Substitutions in a nanobody modelled against a Sediminispirochaeta response regulator receiver protein

The starting design is a 113-residue nanobody (VHH) that lies against the target with its framework face and all three CDR loops. The target is a response regulator receiver protein from Sediminispirochaeta, possibly a single domain of it. Every structure and outcome described here is computed, and none rests on a binding measurement.

Target sequence: MQTFILVEPNELFRLGLTLLFRSVGCEVFPVSSGGAAVALMYSREFYDGILMNSNLRTGVNAADAVSMIRSFSQVPILLFDATFHVRPYDSFCCESMPF

Starting nanobody sequence: EVQLVESGGGVVQPGGSLRLSCVASRIDLGSSFMAWYRQTPGNQRDWLATILGDNRTIYADSVKGRFTVSRDNAKNTVYLQMNSLRPEDTALYYCRDIEEDYWGQGTLVTVSS

The predicted pose of the binder on its target:
Amino acid sequence: MQTFILVEPNELFRLGLTLLFRSVGCEVFPVSSGGAAVALMYSREFYDGILMNSNLRTGVNAADAVSMIRSFSQVPILLFDATFHVRPYDSFCCESMPF
Amino acid sequence: EVQLVESGGGVVQPGGSLRLSCVASRIDLGSSFMAWYRQTPGNQRDWLATILGDNRTIYADSVKGRFTVSRDNAKNTVYLQMNSLRPEDTALYYCRDIEEDYWGQGTLVTVSS
Repeated sequence: MQTFILVEPNELFRLGLTLLFRSVGCEVFPVSSGGAAVALMYSREFYDGILMNSNLRTGVNAADAVSMIRSFSQVPILLFDATFHVRPYDSFCCESMPF
Repeated sequence: EVQLVESGGGVVQPGGSLRLSCVASRIDLGSSFMAWYRQTPGNQRDWLATILGDNRTIYADSVKGRFTVSRDNAKNTVYLQMNSLRPEDTALYYCRDIEEDYWGQGTLVTVSS
């Protein structure tokens, strides 16, 4: 069973993503902030990956959260964007998301 | 409400040491995640170190082994001990409450011969 941290500030979207990944047999630990993700990652020895909204509106932004996590872990991190930036489209889109 | 005030900056020669202080005016004793950042002219603020609510510490590679963060909850103070300072450490240093997103005003460190 693969195990992920999900970082998503929006409560309904966080719940929806949690249920989606659990439905395909993943263990998901949902948190609402970059700081909480750092704390959770630091307190546990093993996760298969982190799924992080690239736009964290409050607290530690995604770039800083990634930098903090990279100081002690090489865990895979997938950044996703629920809000699309118009011009130009770039390769930052979440290609591995199930939808 | 919450105020963060940095102090301890100054001018120091390469290889020298400084200890920065960040005093908080309002506290959740032992539970705040506090970080140090620095900013050089024309650049964004760079993360350096974080102390977690249980006092475990995390460092950026650029300062690991030279900088040490600590906390004294009785004084509502977080410290950054900077050793083996280099000219590239010259910057404005900030403390931050990473959970509530408060910043201090910064304290200047200049490392020059």

Numbering is sequential along each chain and follows no antibody scheme. Target residues are always labelled as such, and all others belong to the nanobody.

In the framework, Trp47 rests on target Ser67, Met68 and Ser71, while Tyr37 hydrogen-bonds to target Asp64. CDR1 places Phe33 on target Ala39, and CDR2 gathers Leu52, Arg56 and Ile58 around target Tyr42. In CDR3, Arg96 forms a salt bridge with target Asp64, Ile98 covers target Val60 and Met68, and Asp101 lies against target Gly59. Each variant is built on, and compared with, the best design so far, called the template.

Variant 1. Ile58Tyr alters the CDR2 residue that contacts target Tyr42 and Phe72, and Ile98Val shortens the CDR3 residue on target Val60 and Met68. The pair is predicted to weaken binding. No reliable pose emerges, so new contacts cannot be assigned. Tyrosine may crowd the two target rings, or valine may cover too little of the nonpolar patch.

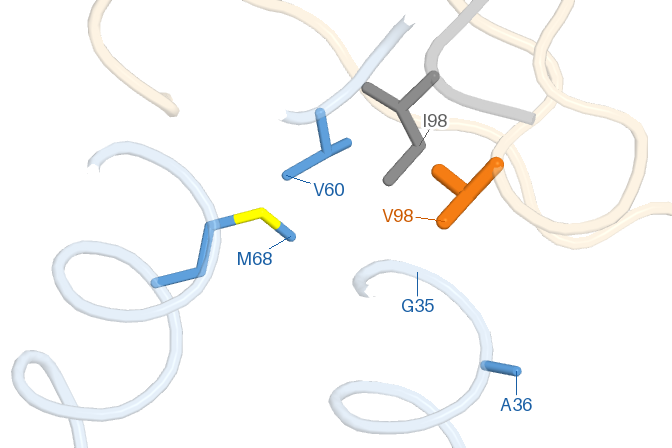
Ile98Val beside target Gly35, Ala36, Val60 and Met68, with the old side chain in gray, the new one in orange and target residues in blue. Only one of the repeated predictions is pictured each time, with dashes for its possible hydrogen bonds; a bond that most other predictions lack is treated as absent in the text.

Variant 2. Phe33Ile removes the ring that lies on target Ala39, and Thr50Arg lengthens a CDR2 residue that only grazes target Met68. This combination is predicted to be damaging, and its placement is uncertain. A branched aliphatic side chain may be a poor substitute for a flat ring, and arginine would bring a charge to a largely nonpolar surface.

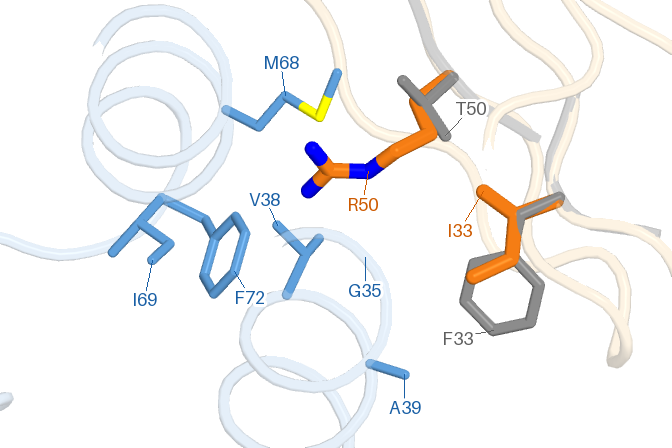
Thr50Arg and Phe33Ile, laid onto the template's pose, near target Gly35, Val38, Ala39, Met68 and Phe72.

Variant 3. Leu52Gly deletes a side chain that leans on target Tyr42, while Ile98Tyr puts a phenol in place of the isoleucine on target Val60 and Met68. Binding is predicted to weaken. Without a dependable model the cause is open, but glycine offers the target ring little cover and may loosen CDR2, and the tyrosine hydroxyl may lack a partner.

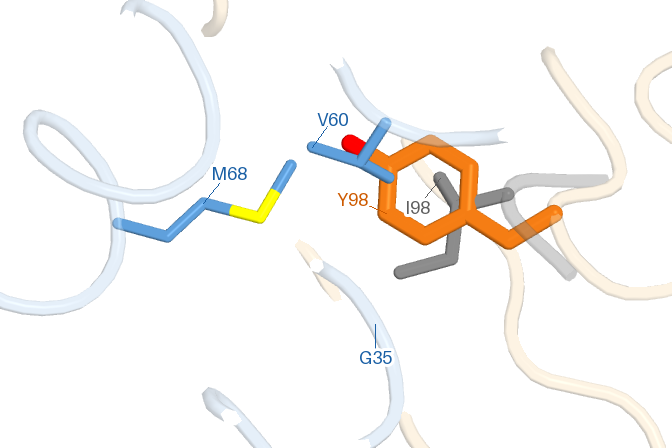
Ile98Tyr, laid onto the template's pose, with target Gly35, Val60 and Met68.

Variant 4. Phe33Val shrinks the residue on target Ala39. Arg56Asn shortens one that touches target Tyr42 and Ser43 and hydrogen-bonds to the backbone of that tyrosine. Together they are predicted to be damaging. The complex is not modelled with confidence, and the effects cannot be separated, although this variant shares with variant 2 the loss of the ring at position 33.

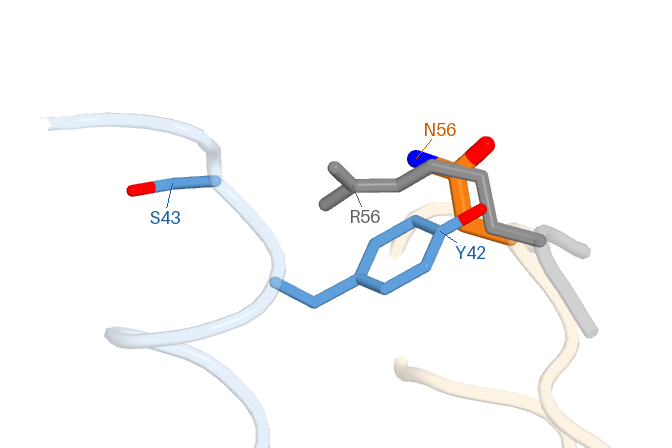
Arg56Asn next to target Tyr42 and Ser43.

Variant 5. Phe33Trp enlarges the ring on target Ala39, and Tyr59Glu changes a CDR2 residue in marginal contact with target Ser71. The pair is predicted to be tolerated, with no clear gain, and is not carried forward. Trp33 reaches target Val38 as well as Ala39, while Glu59 remains peripheral. Ile58 gains contact with target Met68, and Asp101 loses its contact with target Gly59. The small side chains on this target helix appear to leave room for an indole.

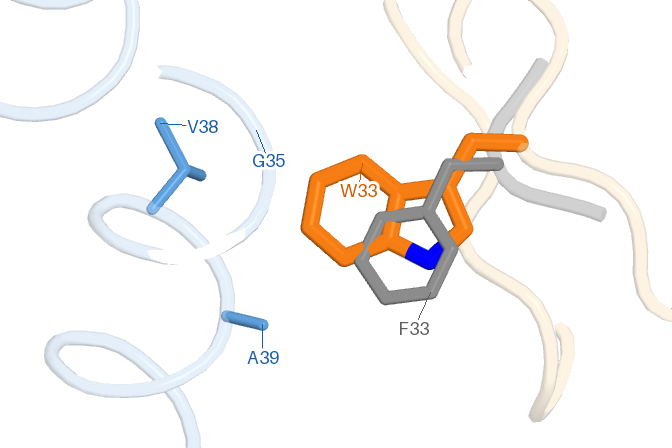
Phe33Trp with target Gly35, Val38 and Ala39.

Variant 6. Thr50Tyr adds bulk at the edge of target Met68, and Arg56Ile replaces the residue that lies along target Tyr42 and Ser43. These substitutions are predicted to weaken binding, and no convincing pose is found. Isoleucine cannot reproduce the arginine's hydrogen bond to the target backbone, and tyrosine may not fit the space around position 50.

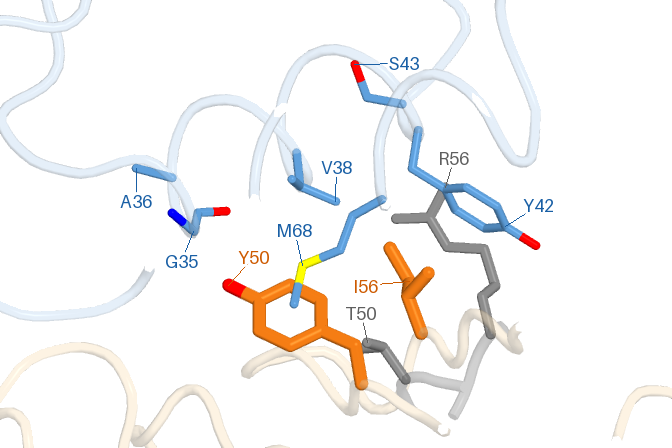
Arg56Ile and Thr50Tyr among target Gly35, Ala36, Val38, Tyr42, Ser43 and Met68.

Variant 7. Tyr59Leu changes the residue that brushes target Ser71, and Asp101Asn neutralizes the one against target Gly59. The result is predicted to be damaging. The binding mode becomes uncertain, and the modest contacts of the original residues do not explain why.

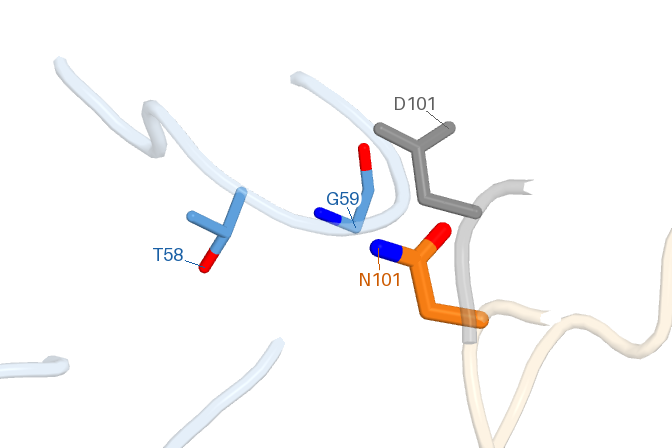
Asp101Asn beside target Thr58 and Gly59.

Variant 8. Tyr59Phe removes a hydroxyl from the residue near target Ser71, and Ile98Leu moves the branch point of the side chain on target Val60 and Met68. The pair is predicted to weaken binding and yields no trustworthy pose. Both changes are conservative, and the contacts offer no clear explanation.

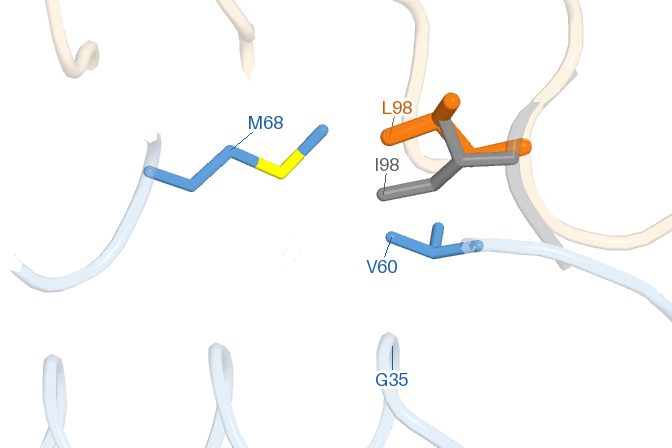
Ile98Leu with target Gly35, Val60 and Met68.

Variant 9. Leu52Asp introduces a carboxylate where leucine meets target Tyr42, and Ile98Phe introduces a ring over target Val60 and Met68. The variant is predicted to be damaging, with no well-defined placement. As in variant 3, a nonpolar side chain is lost at position 52, which is a plausible cause, although position 98 changes in both cases too.

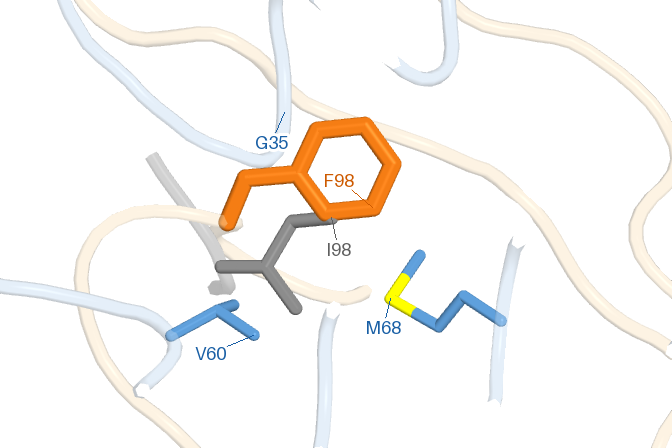
Ile98Phe near target Gly35, Val60 and Met68.

Variant 10. Leu29Ile alters a CDR1 residue with no steady target contact, Phe33Trp enlarges the ring on target Ala39, and Ile58Leu reshapes the residue on target Tyr42 and Phe72. The set is predicted to be advantageous and becomes the template. Trp33 spreads across target Gly35, Val38 and Ala39, Leu58 keeps both aromatic partners, and Ile29 stays off the interface. Asp101 draws back from target Gly59. Broader cover of the helix may help, but Trp33 brought no net gain in variant 5, so the credit belongs to the combination.

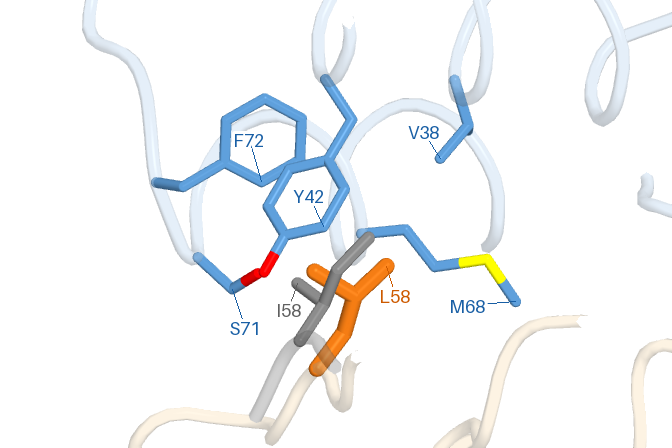
Ile58Leu with target Val38, Tyr42, Met68, Ser71 and Phe72.

Variant 11. Trp33Ile removes the indole from target Gly35, Val38 and Ala39. Arg56Lys changes the hydrogen-bond donor to the backbone of target Tyr42, and Ile98Leu alters the residue on target Val60. Binding is predicted to weaken sharply, and the pose is no longer reliable. The result fits a need for an aromatic residue at position 33, though the other substitutions may contribute.

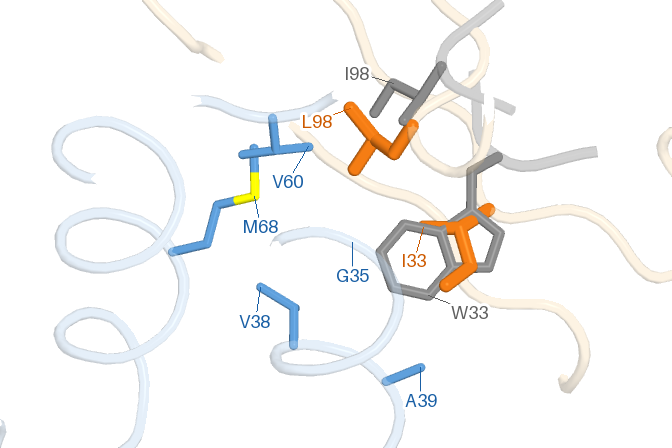
Trp33Ile and Ile98Leu facing target Gly35, Val38, Ala39, Val60 and Met68.

Variant 12. Arg56Thr and Arg96Gln replace the residues that hydrogen-bond to the backbones of target Tyr42 and Gly59, respectively, and Ile98Arg replaces the one on target Val60. This set is predicted to be severely damaging. No credible complex is obtained. It may fail because it disturbs polar anchors in both CDR2 and CDR3 while placing a charge on a nonpolar patch.

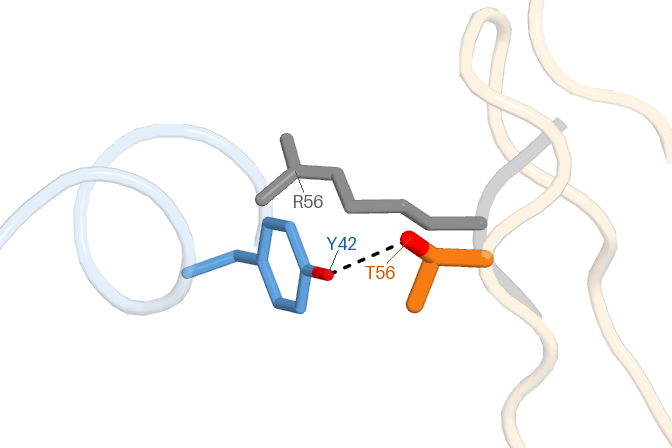
Arg56Thr beside target Tyr42.

Variant 13. Arg56Asn shortens the residue that lies against target Tyr42 and bonds to its backbone, and Ile98Phe enlarges the one on target Val60. The pair is predicted to strengthen binding and is adopted as the template. Asn56 both touches and hydrogen-bonds to target Tyr42, while Phe98 spans target Val60 and Met68, restoring a methionine contact that the previous template lacked. A phenyl ring suits such a patch, and an amide can keep a polar link with a less flexible side chain. Each substitution appeared earlier in an unfavorable variant (4 and 9), so the accompanying residues evidently matter.

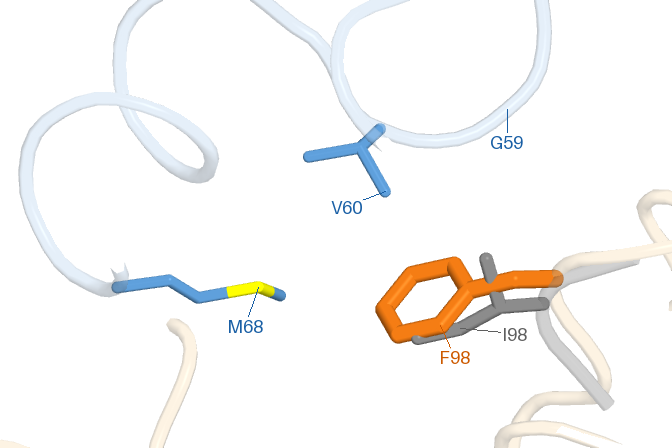
Ile98Phe with target Gly59, Val60 and Met68.

Variant 14. Phe98Thr takes the ring off target Val60 and Met68, and Asp101Gly removes a side chain that just reaches target Gly59. The combination is predicted to be highly damaging and leaves the pose unresolved. Threonine is probably too small and polar for the patch, and glycine may make CDR3 more flexible.

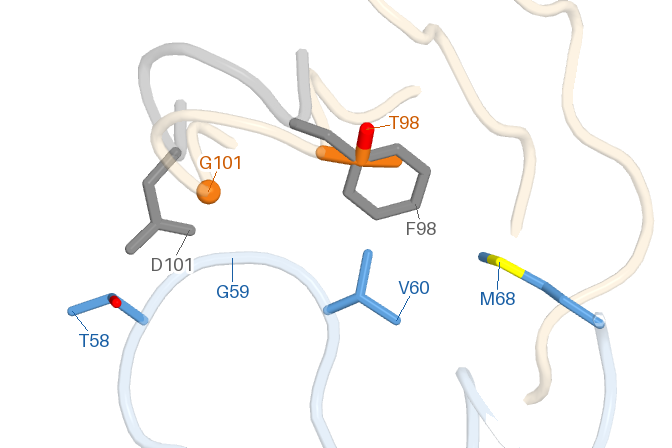
Phe98Thr and Asp101Gly near target Thr58, Gly59, Val60 and Met68.

Variant 15. Tyr59Asp and Asp101Trp change residues in glancing contact with target Ser71 and Gly59, respectively. They are predicted to weaken binding. Asp59 remains marginal, Trp101 settles on target Thr58 and Gly59, and Phe98 gains target Gly35 and Val38. However, hydrogen bonds are lost from Tyr37 to target Asp64 and from Lys64 to the backbone of target Ser71, and Asn56 no longer packs against target Tyr42. The added CDR3 contact may shift the nanobody at the expense of its other contacts.

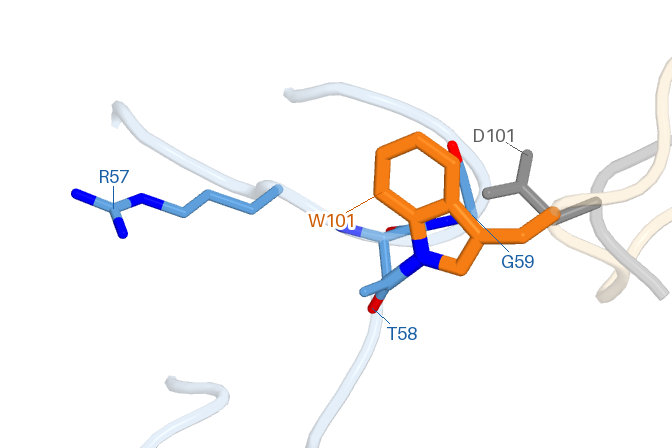
Asp101Trp beside target Arg57, Thr58 and Gly59.

Variant 16. Thr50Ile and Asp54Tyr alter CDR2 residues that only skim target Met68 and Tyr42, respectively. A large weakening of binding is predicted, with no dependable pose. These light contacts do not account for so great a loss. The small polar residues may instead support the shape of CDR2, which would fit the results with arginine and tyrosine at position 50.

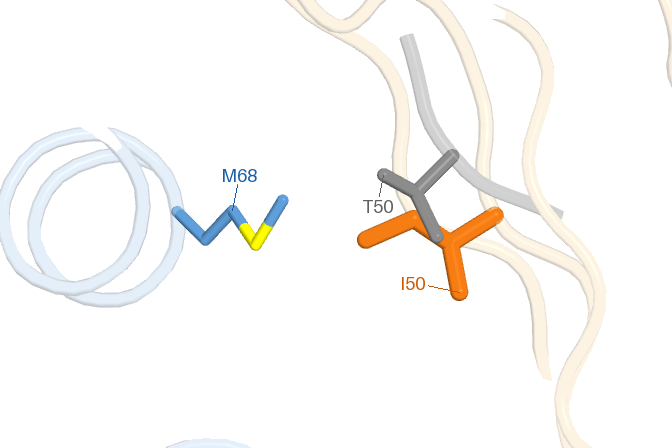
Thr50Ile next to target Met68.

Variant 17. Asp28Thr changes a CDR1 residue that makes no consistent target contact, and Phe98Leu replaces the ring on target Val60 and Met68. The pair is predicted to be tolerated without improvement, so the template is unchanged. Thr28 stays away from the target, and Leu98 holds target Val60 but loses Met68. In this setting a sizeable aliphatic residue appears sufficient, although leucine was part of the unfavorable variants 8 and 11.

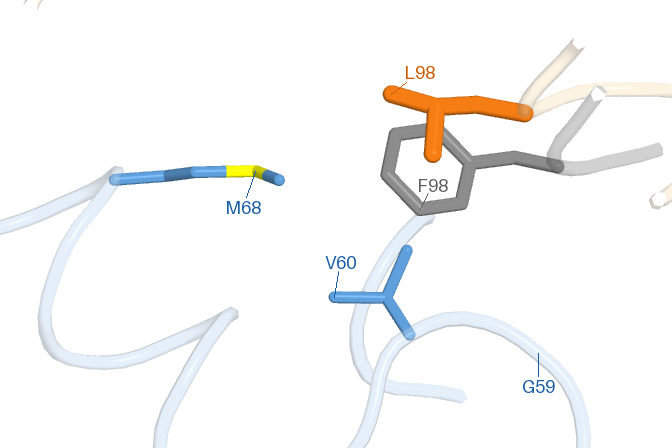
Phe98Leu with target Gly59, Val60 and Met68.

Variant 18. Gly30Ser adds a side chain at a CDR1 position clear of the target, and Asn56Thr replaces the amide that touches and hydrogen-bonds to target Tyr42. This variant is predicted to be damaging. Thr56 still touches the tyrosine but forms no hydrogen bond, Ser30 makes no steady contact, and Phe98 gains target Gly35. The missing bond is the likeliest cause, though an effect of serine on the shape of CDR1 is not excluded.

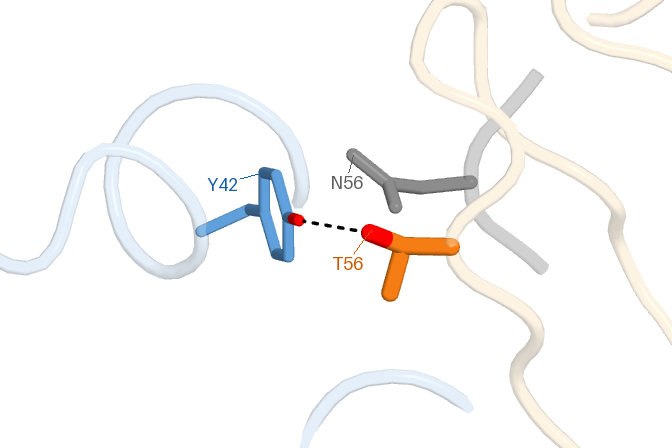
Asn56Thr beside target Tyr42.

Variant 19. Ser31Gly in CDR1 and Glu99Asp in CDR3 each shorten a residue with no steady target contact. The pair is predicted to be advantageous and is carried forward. Gly31 remains off the interface, whereas Asp99 hydrogen-bonds to target Ser33 and fits against target Gly35 and Val60, bonding to both backbones. Phe98 extends to target Gly35 and Val38, while Tyr37 releases target Asp64 and Leu58 leaves target Tyr42. The shorter carboxylate probably fits where the target helix begins, a setting in which exposed backbone amides often favor aspartate. A contribution from Gly31 remains possible.

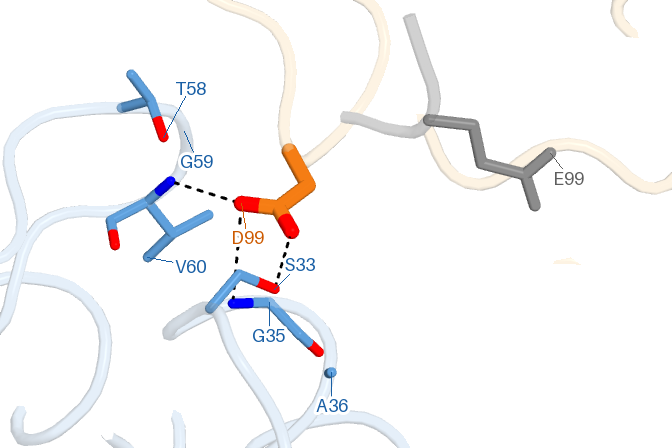
Glu99Asp, with the earlier nanobody laid onto the new pose, among target Ser33, Gly35, Ala36, Thr58, Gly59 and Val60.

Variant 19 is the best design overall. It carries Leu29Ile, Ser31Gly, Phe33Trp, Arg56Asn, Ile58Leu, Ile98Phe and Glu99Asp and is predicted to bind far better than the starting design, although its interface is modelled with only moderate confidence.

Final nanobody sequence: EVQLVESGGGVVQPGGSLRLSCVASRIDIGGSWMAWYRQTPGNQRDWLATILGDNNTLYADSVKGRFTVSRDNAKNTVYLQMNSLRPEDTALYYCRDFDEDYWGQGTLVTVSS

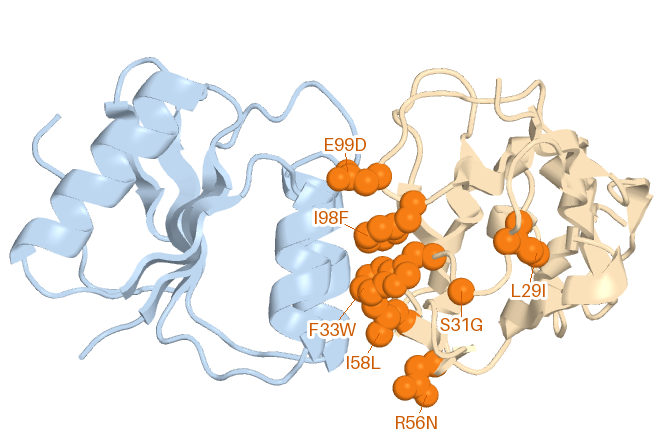
The whole final complex, with the target in pale blue, the nanobody in pale orange and the side chains that differ from the start as orange spheres.

For this target, the predictions favor broad nonpolar cover of its helical face. In the final model, Trp33 lies on target Ala39 and Tyr42, and Phe98 covers target Gly35, Val38, Val60 and Met68. Framework Trp47, which is never varied, rests on target Asp64, Ser67 and Met68. Position 33 appears to need an aromatic ring, whereas position 98 suits phenylalanine and can accept leucine in some settings. Leucines at 52 and 58 supply aliphatic contact with target Tyr42 and Phe72, respectively.

Around this core, the predictions favor short polar side chains. Asp54 and Asn56 hydrogen-bond to target Tyr42, Asp99 engages target Ser33 and the backbones of target Gly35 and Val60, and Asp101 touches target Thr58 and bonds to the backbone of target Gly59.

The models disfavor isoleucine or valine at 33, glycine or aspartate at 52, polar or charged residues at 98, loss of hydrogen bonding at 56, and replacement of Thr50 or Asp101. Because every variant combines substitutions, these preferences are inferences, and they are best supported where the same pattern recurs with different partners.